Designing a minibinder against a plant lipid transfer family protein

The target is a bifunctional inhibitor/plant lipid transfer protein/seed storage helical domain-containing protein from the 50 kb inversion clade.

Target sequence: MGSGSTYLTLTMLVIAGCLICNTKEVSAQCGGSLPDLISQCQQYVQKTGPKIKPSAACCAVLKQFNVPCACKLITKEVASLVSIPKAVFMGRSCGLNLPAGMHCGAIVIPPAP

Starting binder sequence: PSIKKIKAALLTIKFAAKVAIKKLERLLNGEPDEELRRLLGGMGDDEIREMIREFERIIYYIDKILDALN

This is the structural model for those sequences.
């Protein structure tokens, strides 16, 4: 139960909505679908658990994105929420060209293991 | 909307809430973010911590809904 700060709750919903709207606008410009990417692929980039090869469904969604454009979505906050080594493994496993040393938003692509 | 689309929307909202929490945590740690400070309208650290708790609550309820949809 909140403290009764209804305006804080409304403010947080507005801020979250604005974050979602900004992400939707970038996604529309980069191709692909961010909701589909998150729902199909997020399991492969979790910071915990083993490194797992992505499913065909995840790869199909991931391939729809323009990679240089999608790199703009990788802010410091996004990079802190996912395992970067697993994200790169996922992209490479799906056939994306992710050369070591490439700058992708807030990160630099690490060498292949 | 189909169940698959509802799940995708909930997962997207959950991820956005996590991003918001990370931005607020960085602000509490002294990292400058003038754009975020402008959006918050001069909220103090205690109000920012309460916002983080509200986002955590939203994530909790999204997880409960996702569990119910399985």

All structures and binding effects described here come from computation rather than experiment.

1. What does K22R do where the binder's Lys22 rests against the target's Glu77 and Leu81? Predicted binding is essentially unchanged, so the starting design remains the baseline. Arginine keeps both contacts and adds a hydrogen bond to the target's Ser80, but one long, positive side chain seems to serve as well as the other.

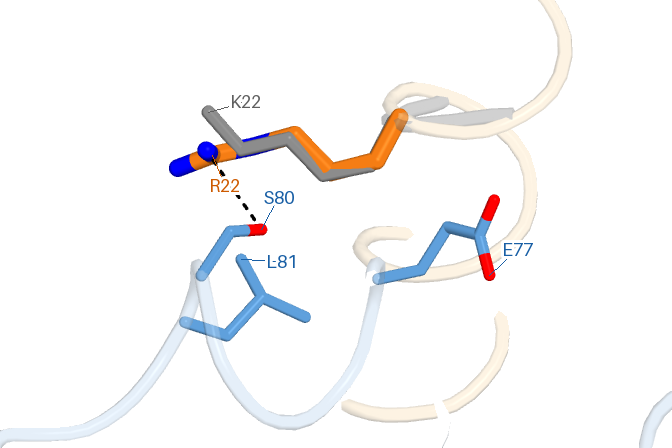
K22R beside the target's Glu77, Ser80 and Leu81, with the old side chain gray, the new one orange and target residues blue. Dashes in these pictures mark polar contacts in a single prediction; the text follows the consensus of the predictions, so the two can differ.

2. How do L11M, I13E and M43K fare together? The binder's Leu11 contacts the target's Ser39, its Ile13 grazes Ile20, and its Met43 lies against Leu8. The trio is predicted to boost binding and becomes the baseline. The binder shifts, and Met11 reaches the target's Ile38 as well as Ser39, while Glu13 and Lys43 make no stable contact. Methionine's reach may help, but no single mutation can be credited.

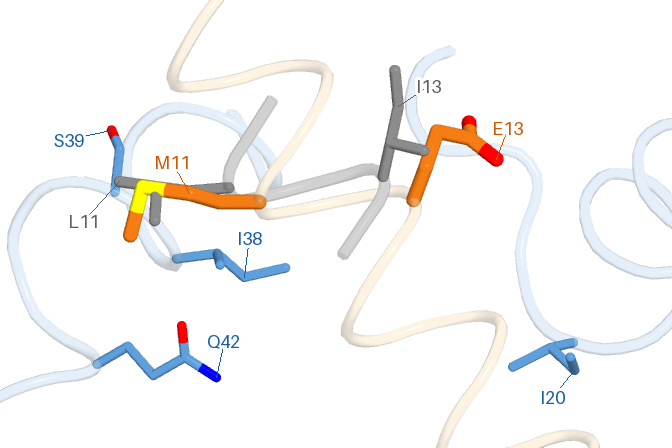
L11M and I13E with the target's Ile20, Ile38, Ser39 and Gln42.

3. What happens when M11Q replaces the methionine lying against the target's Ile38 and Ser39? The mutation is predicted to diminish binding and is dropped. Glutamine only brushes the target's Ile38 and Gln42. Though similar in length, it is polar, and probably a poorer partner for isoleucine.

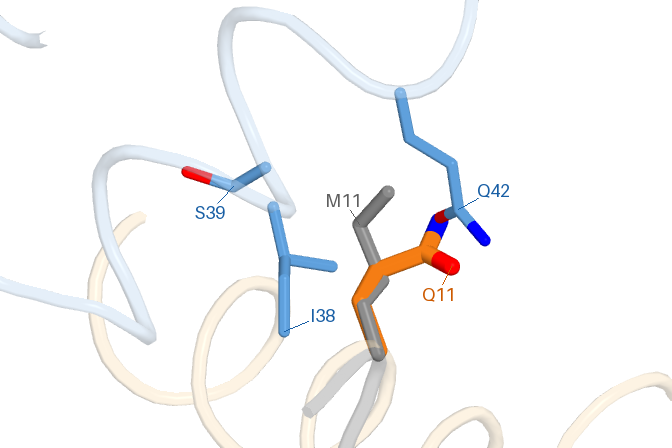
M11Q with the target's Ile38, Ser39 and Gln42.

4. Does K18R matter, given that the binder's Lys18 leans on the target's Leu81? Predicted binding holds about level, and the baseline stays. The binder moves, but arginine still meets Leu81, presumably because both residues have a hydrocarbon stem to lay against it.

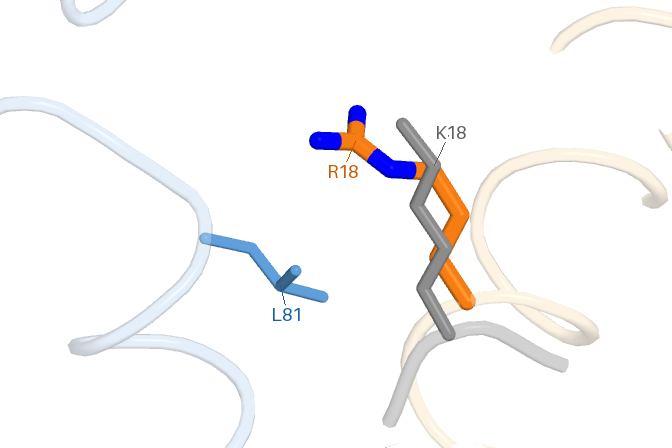
K18R beside the target's Leu81.

5. What about K22M, at the lysine touching the target's Glu77 and Leu81? This design is predicted to diminish binding, so Lys22 stays. Methionine keeps both neighbors and adds the target's Ser80, and new contacts form elsewhere with its Leu19 and Ile20. These apparently cannot make up for losing a positive charge near Glu77.

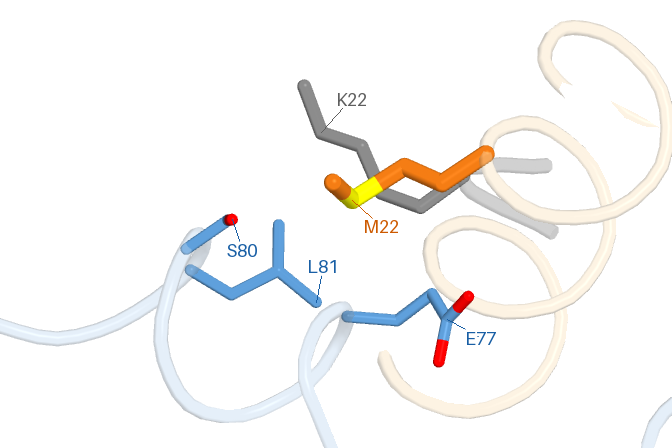
M22 from the K22M mutation, with the target's Glu77, Ser80 and Leu81.

6. What follows from R26E? The binder's Arg26 lies against the target's Lys76 and Glu77, close to the like charge of the first and salt-bridged to the second. The swap is predicted to diminish binding sharply and is discarded. Glu26 finds no lasting partner, and the binder's Lys23 also loses its bridge to Glu77, although its Glu31 gains one to Lys76. Repulsion from Glu77 is a likely cause.

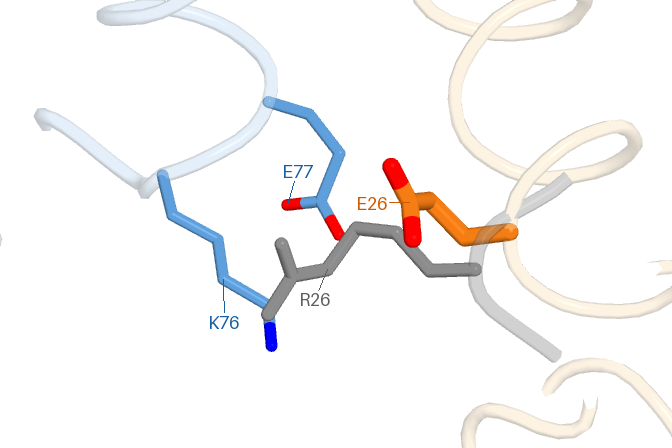
R26E with the target's Lys76 and Glu77.

7. How does M11A affect the spot where the binder's Met11 meets the target's Ile38 and Ser39? It is predicted to diminish binding, and methionine is retained. Alanine hardly reaches Ile38, though the binder's Ala16 picks up the target's Ile20. Together with the glutamine result, this suggests that position 11 needs both length and nonpolar character.

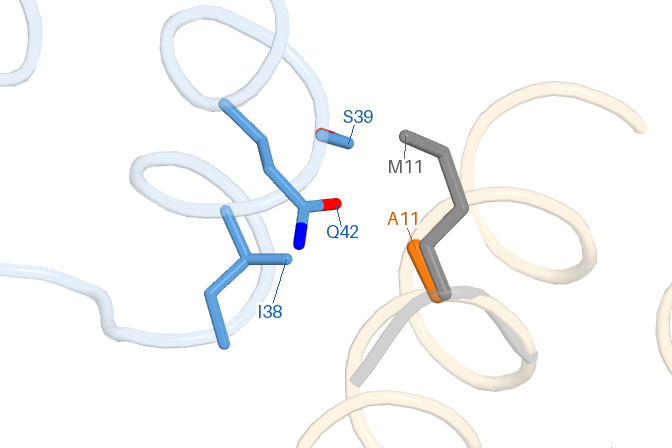
M11A with the target's Ile38, Ser39 and Gln42.

8. What comes of combining A16R, R26Y and E54P? The binder's Ala16 has no steady partner, its Arg26 contacts the target's Lys76 and pairs with Glu77, and its Glu54 touches Met12. Predicted binding barely moves, and none is adopted. Arg16 hydrogen-bonds to the target's Thr23, Pro54 meets Leu13, and Tyr26 stays against Lys76 and Glu77 while hydrogen-bonding to Ser80. The new contacts may offset the loss of both salt bridges to Glu77, from binder positions 23 and 26.

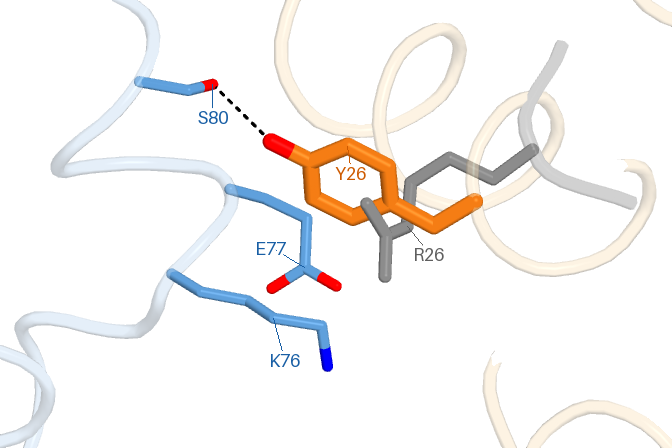
R26Y with the target's Lys76, Glu77 and Ser80.

9. What does K22Y do in place of the lysine beside the target's Glu77 and Leu81? It is predicted to diminish binding greatly and is set aside. Tyrosine touches Glu77 and Ser80 but loses Leu81, the binder shifts, and its Arg26 no longer packs against Glu77. Like methionine, tyrosine lacks the charge, and its rigid ring probably fits less easily too.

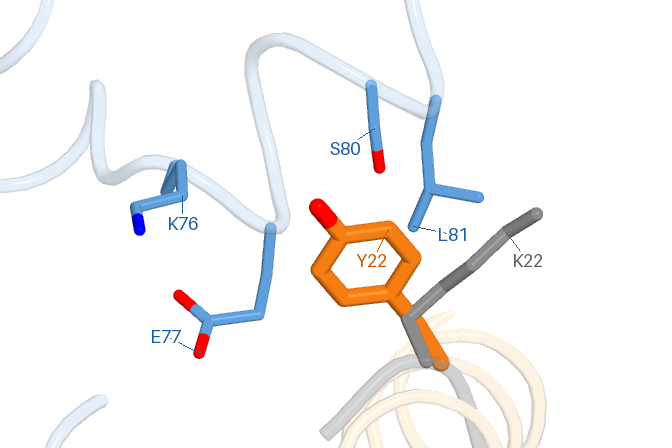
K22Y with the target's Lys76, Glu77, Ser80 and Leu81.

10. What is the effect of V19A, where the binder's Val19 sits against the target's Leu81? The mutation is predicted to diminish binding, so valine stays. Alanine contacts the target's Ile20 instead, and is likely too short to cover the hydrophobic Leu81.

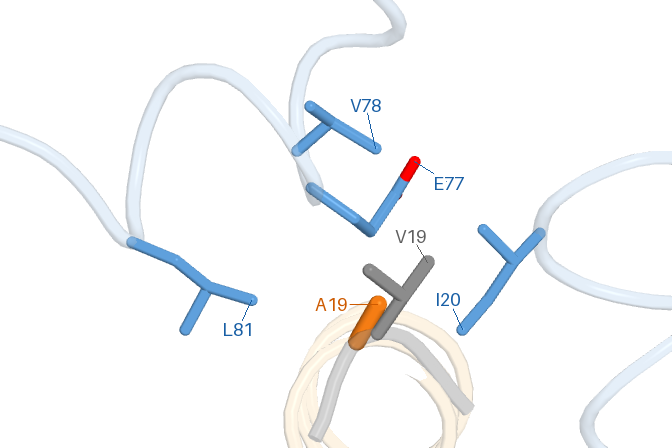
V19A with the target's Ile20, Glu77, Val78 and Leu81.

11. How does a design with F15H, L36K and F55M perform? The binder's Phe15 nestles among the target's Ile38, Val78 and Leu81, its Phe55 touches Ala16, and its Leu36 has no regular partner. The set is predicted to diminish binding severely and is rejected. No reliable arrangement of the complex emerges. Polar histidine in a greasy patch is a plausible cause, but the other mutations may contribute.

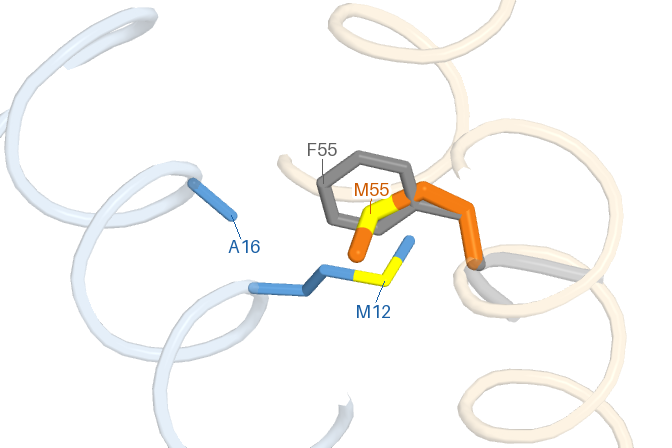
F55M, laid onto the earlier design's pose, with the target's Met12 and Ala16.

12. And F15L with M51R and R57S? The binder's Phe15 contacts the target's Ile38, Val78 and Leu81, while its Met51 and Arg57 make no consistent contact. This combination is predicted to diminish binding steeply, leaving the baseline in place. The binder's position is again uncertain. Leucine may underfill the space the ring occupied, though the three effects cannot be separated.

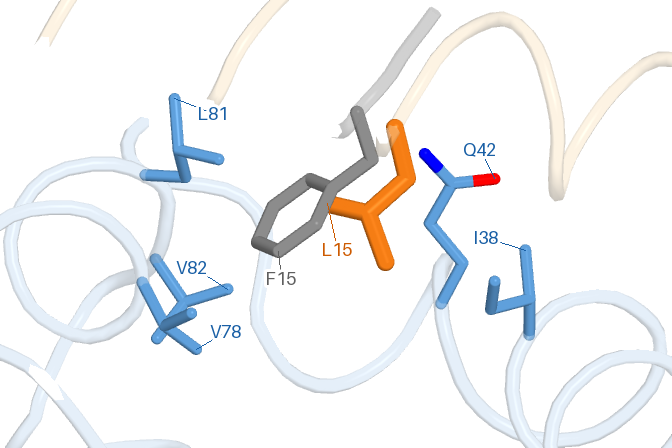
F15L with the target's Ile38, Gln42, Val78, Leu81 and Val82.

13. Does R57T make a difference, when the binder's Arg57 has no steady hold on the target? Binding is predicted to stay much the same, and arginine remains. The binder shifts, but threonine finds no partner either, so this position seems to matter little.

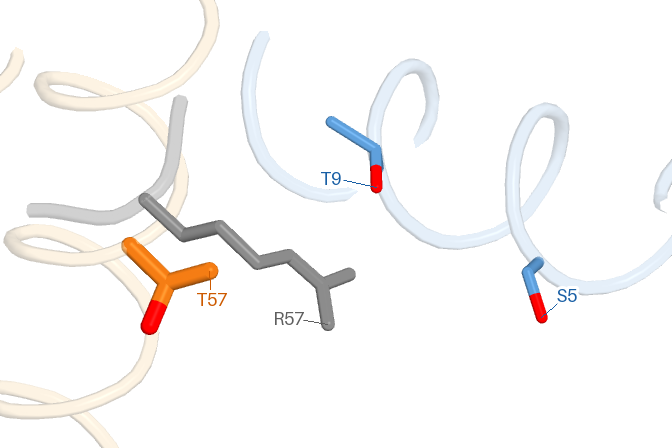
R57T with the target's Ser5 and Thr9.

14. What does K23R do to the lysine that lies against the target's Glu77 and forms a salt bridge with it? The mutation is predicted to boost binding and joins the baseline. Arginine still touches Glu77, without the bridge, and now also rests on the target's Ile20 and hydrogen-bonds to its backbone. Its longer, broader tip probably helps by spanning two parts of the target.

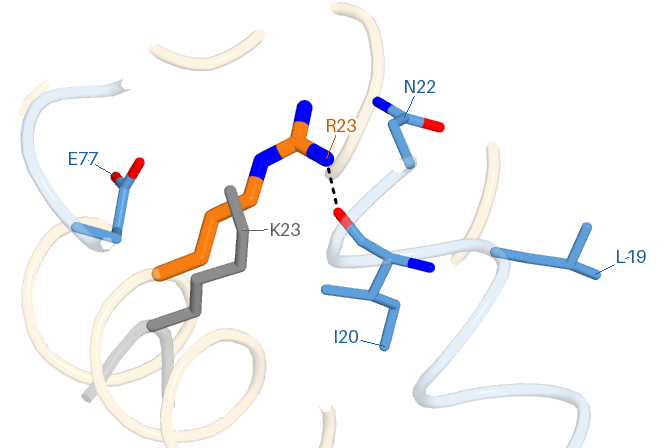
K23R with the target's Leu19, Ile20, Asn22 and Glu77.

15. What results from A16D, R23Q and E35F? The binder's Ala16 skims the target's Gly17, Cys21 and Thr23, its Arg23 links Ile20 and Glu77, and its Glu35 has no stable contact. Together they are predicted to diminish binding heavily and are not kept. The complex cannot be placed with confidence. An acid at position 16 or the missing arginine could be responsible, but neither is tested alone.

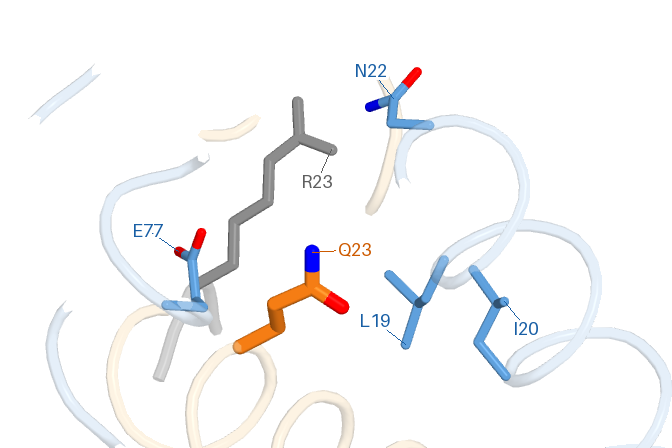
R23Q with the target's Leu19, Ile20, Asn22 and Glu77.

16. How about I58L, where the binder's Ile58 meets the target's Leu10, Leu13 and Val14? There is little predicted change in binding, and the baseline stands. Leucine keeps just a glancing contact with Val14, which suggests that this packing contributes little.

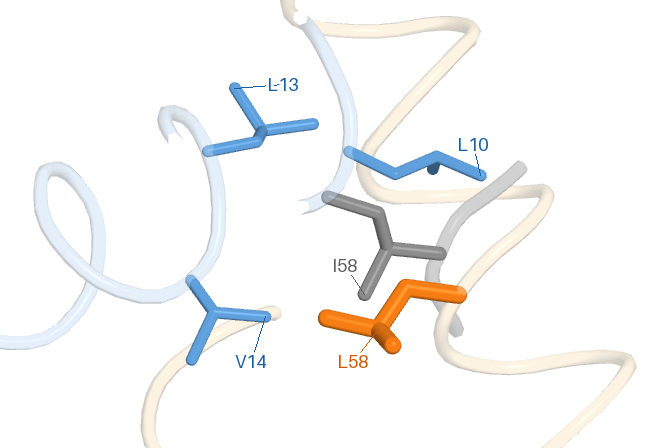
I58L with the target's Leu10, Leu13 and Val14.

17. What do A8S, M11F and R23L do as a group? The binder's Ala8 touches the target's Pro35, its Met11 meets Ile38 and Ser39, and its Arg23 holds Ile20 and Glu77. The design is predicted to diminish binding drastically and is dropped. With no dependable model of the complex, the cause is unclear. Phenylalanine may crowd its site, and leucine cannot supply arginine's hydrogen bond.

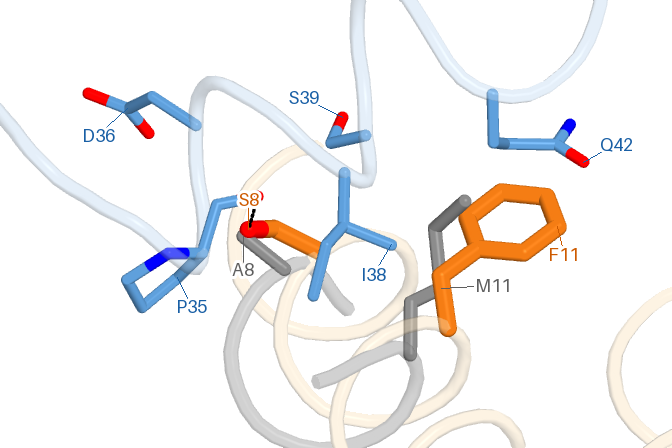
M11F and A8S with the target's Pro35, Asp36, Ile38, Ser39 and Gln42.

18. What does A16L do where the binder's Ala16 only just reaches the target's Gly17, Cys21 and Thr23? It is predicted to boost binding and enters the baseline. Leucine settles against the target's Ile20, Thr23 and Lys24, probably filling space that alanine left open. The binder shifts, so that its Thr12 gains the target's Leu34, its Val19 trades Cys21 for Val78, and its Met51 gains Ile15, while its Ala20 and Arg23 let go of Ile20.

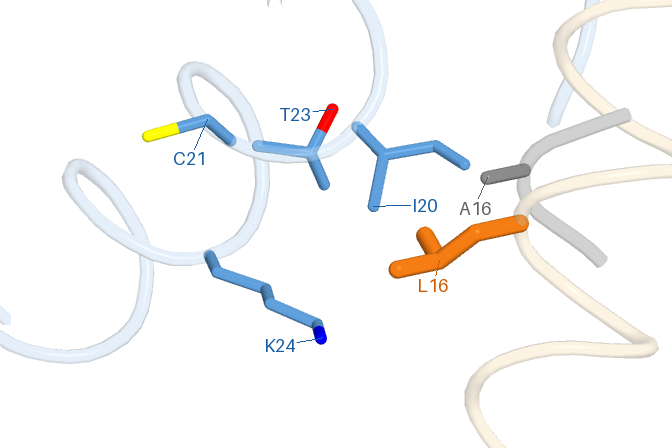
A16L with the target's Ile20, Cys21, Thr23 and Lys24.

The best design carries L11M, I13E, A16L, K23R and M43K. It has a confidently modelled interface and is predicted to bind far better than the start.

Final binder sequence: PSIKKIKAALMTEKFLAKVAIKRLERLLNGEPDEELRRLLGGKGDDEIREMIREFERIIYYIDKILDALN

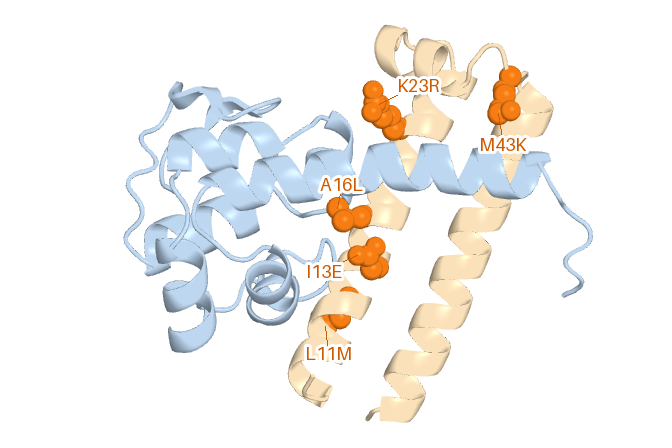
The whole final complex, with the target pale blue, the binder pale orange and side chains that differ from the start as orange spheres.

What does this target want from a binder? The predictions favor a first helix with a nonpolar center. On the binder, that means Phe15 against the target's Ile38, Val78, Leu81 and Val82, valine rather than alanine at 19, leucine at 16 to cover Ile20, and a long, flexible, nonpolar residue such as methionine at 11. The binder's Ala8 and Thr12 extend this face, its Glu13 pairs with the target's Lys24, and its other helices add hydrophobic contacts through Leu36, Leu40, Met51 and Phe55.

Near the target's Glu77, the predictions favor positive side chains on the binder: lysine or arginine at 22, arginine at 23, and arginine at 26, although tyrosine there is tolerated alongside other mutations. Binder positions 18, 57 and 58 accept the substitutions tried. The predictions argue against an acid at 26, an uncharged residue at 22, a small or polar one at 11, and a smaller one at 19. Replacing Phe15 also looks risky, though it is only ever changed together with other residues.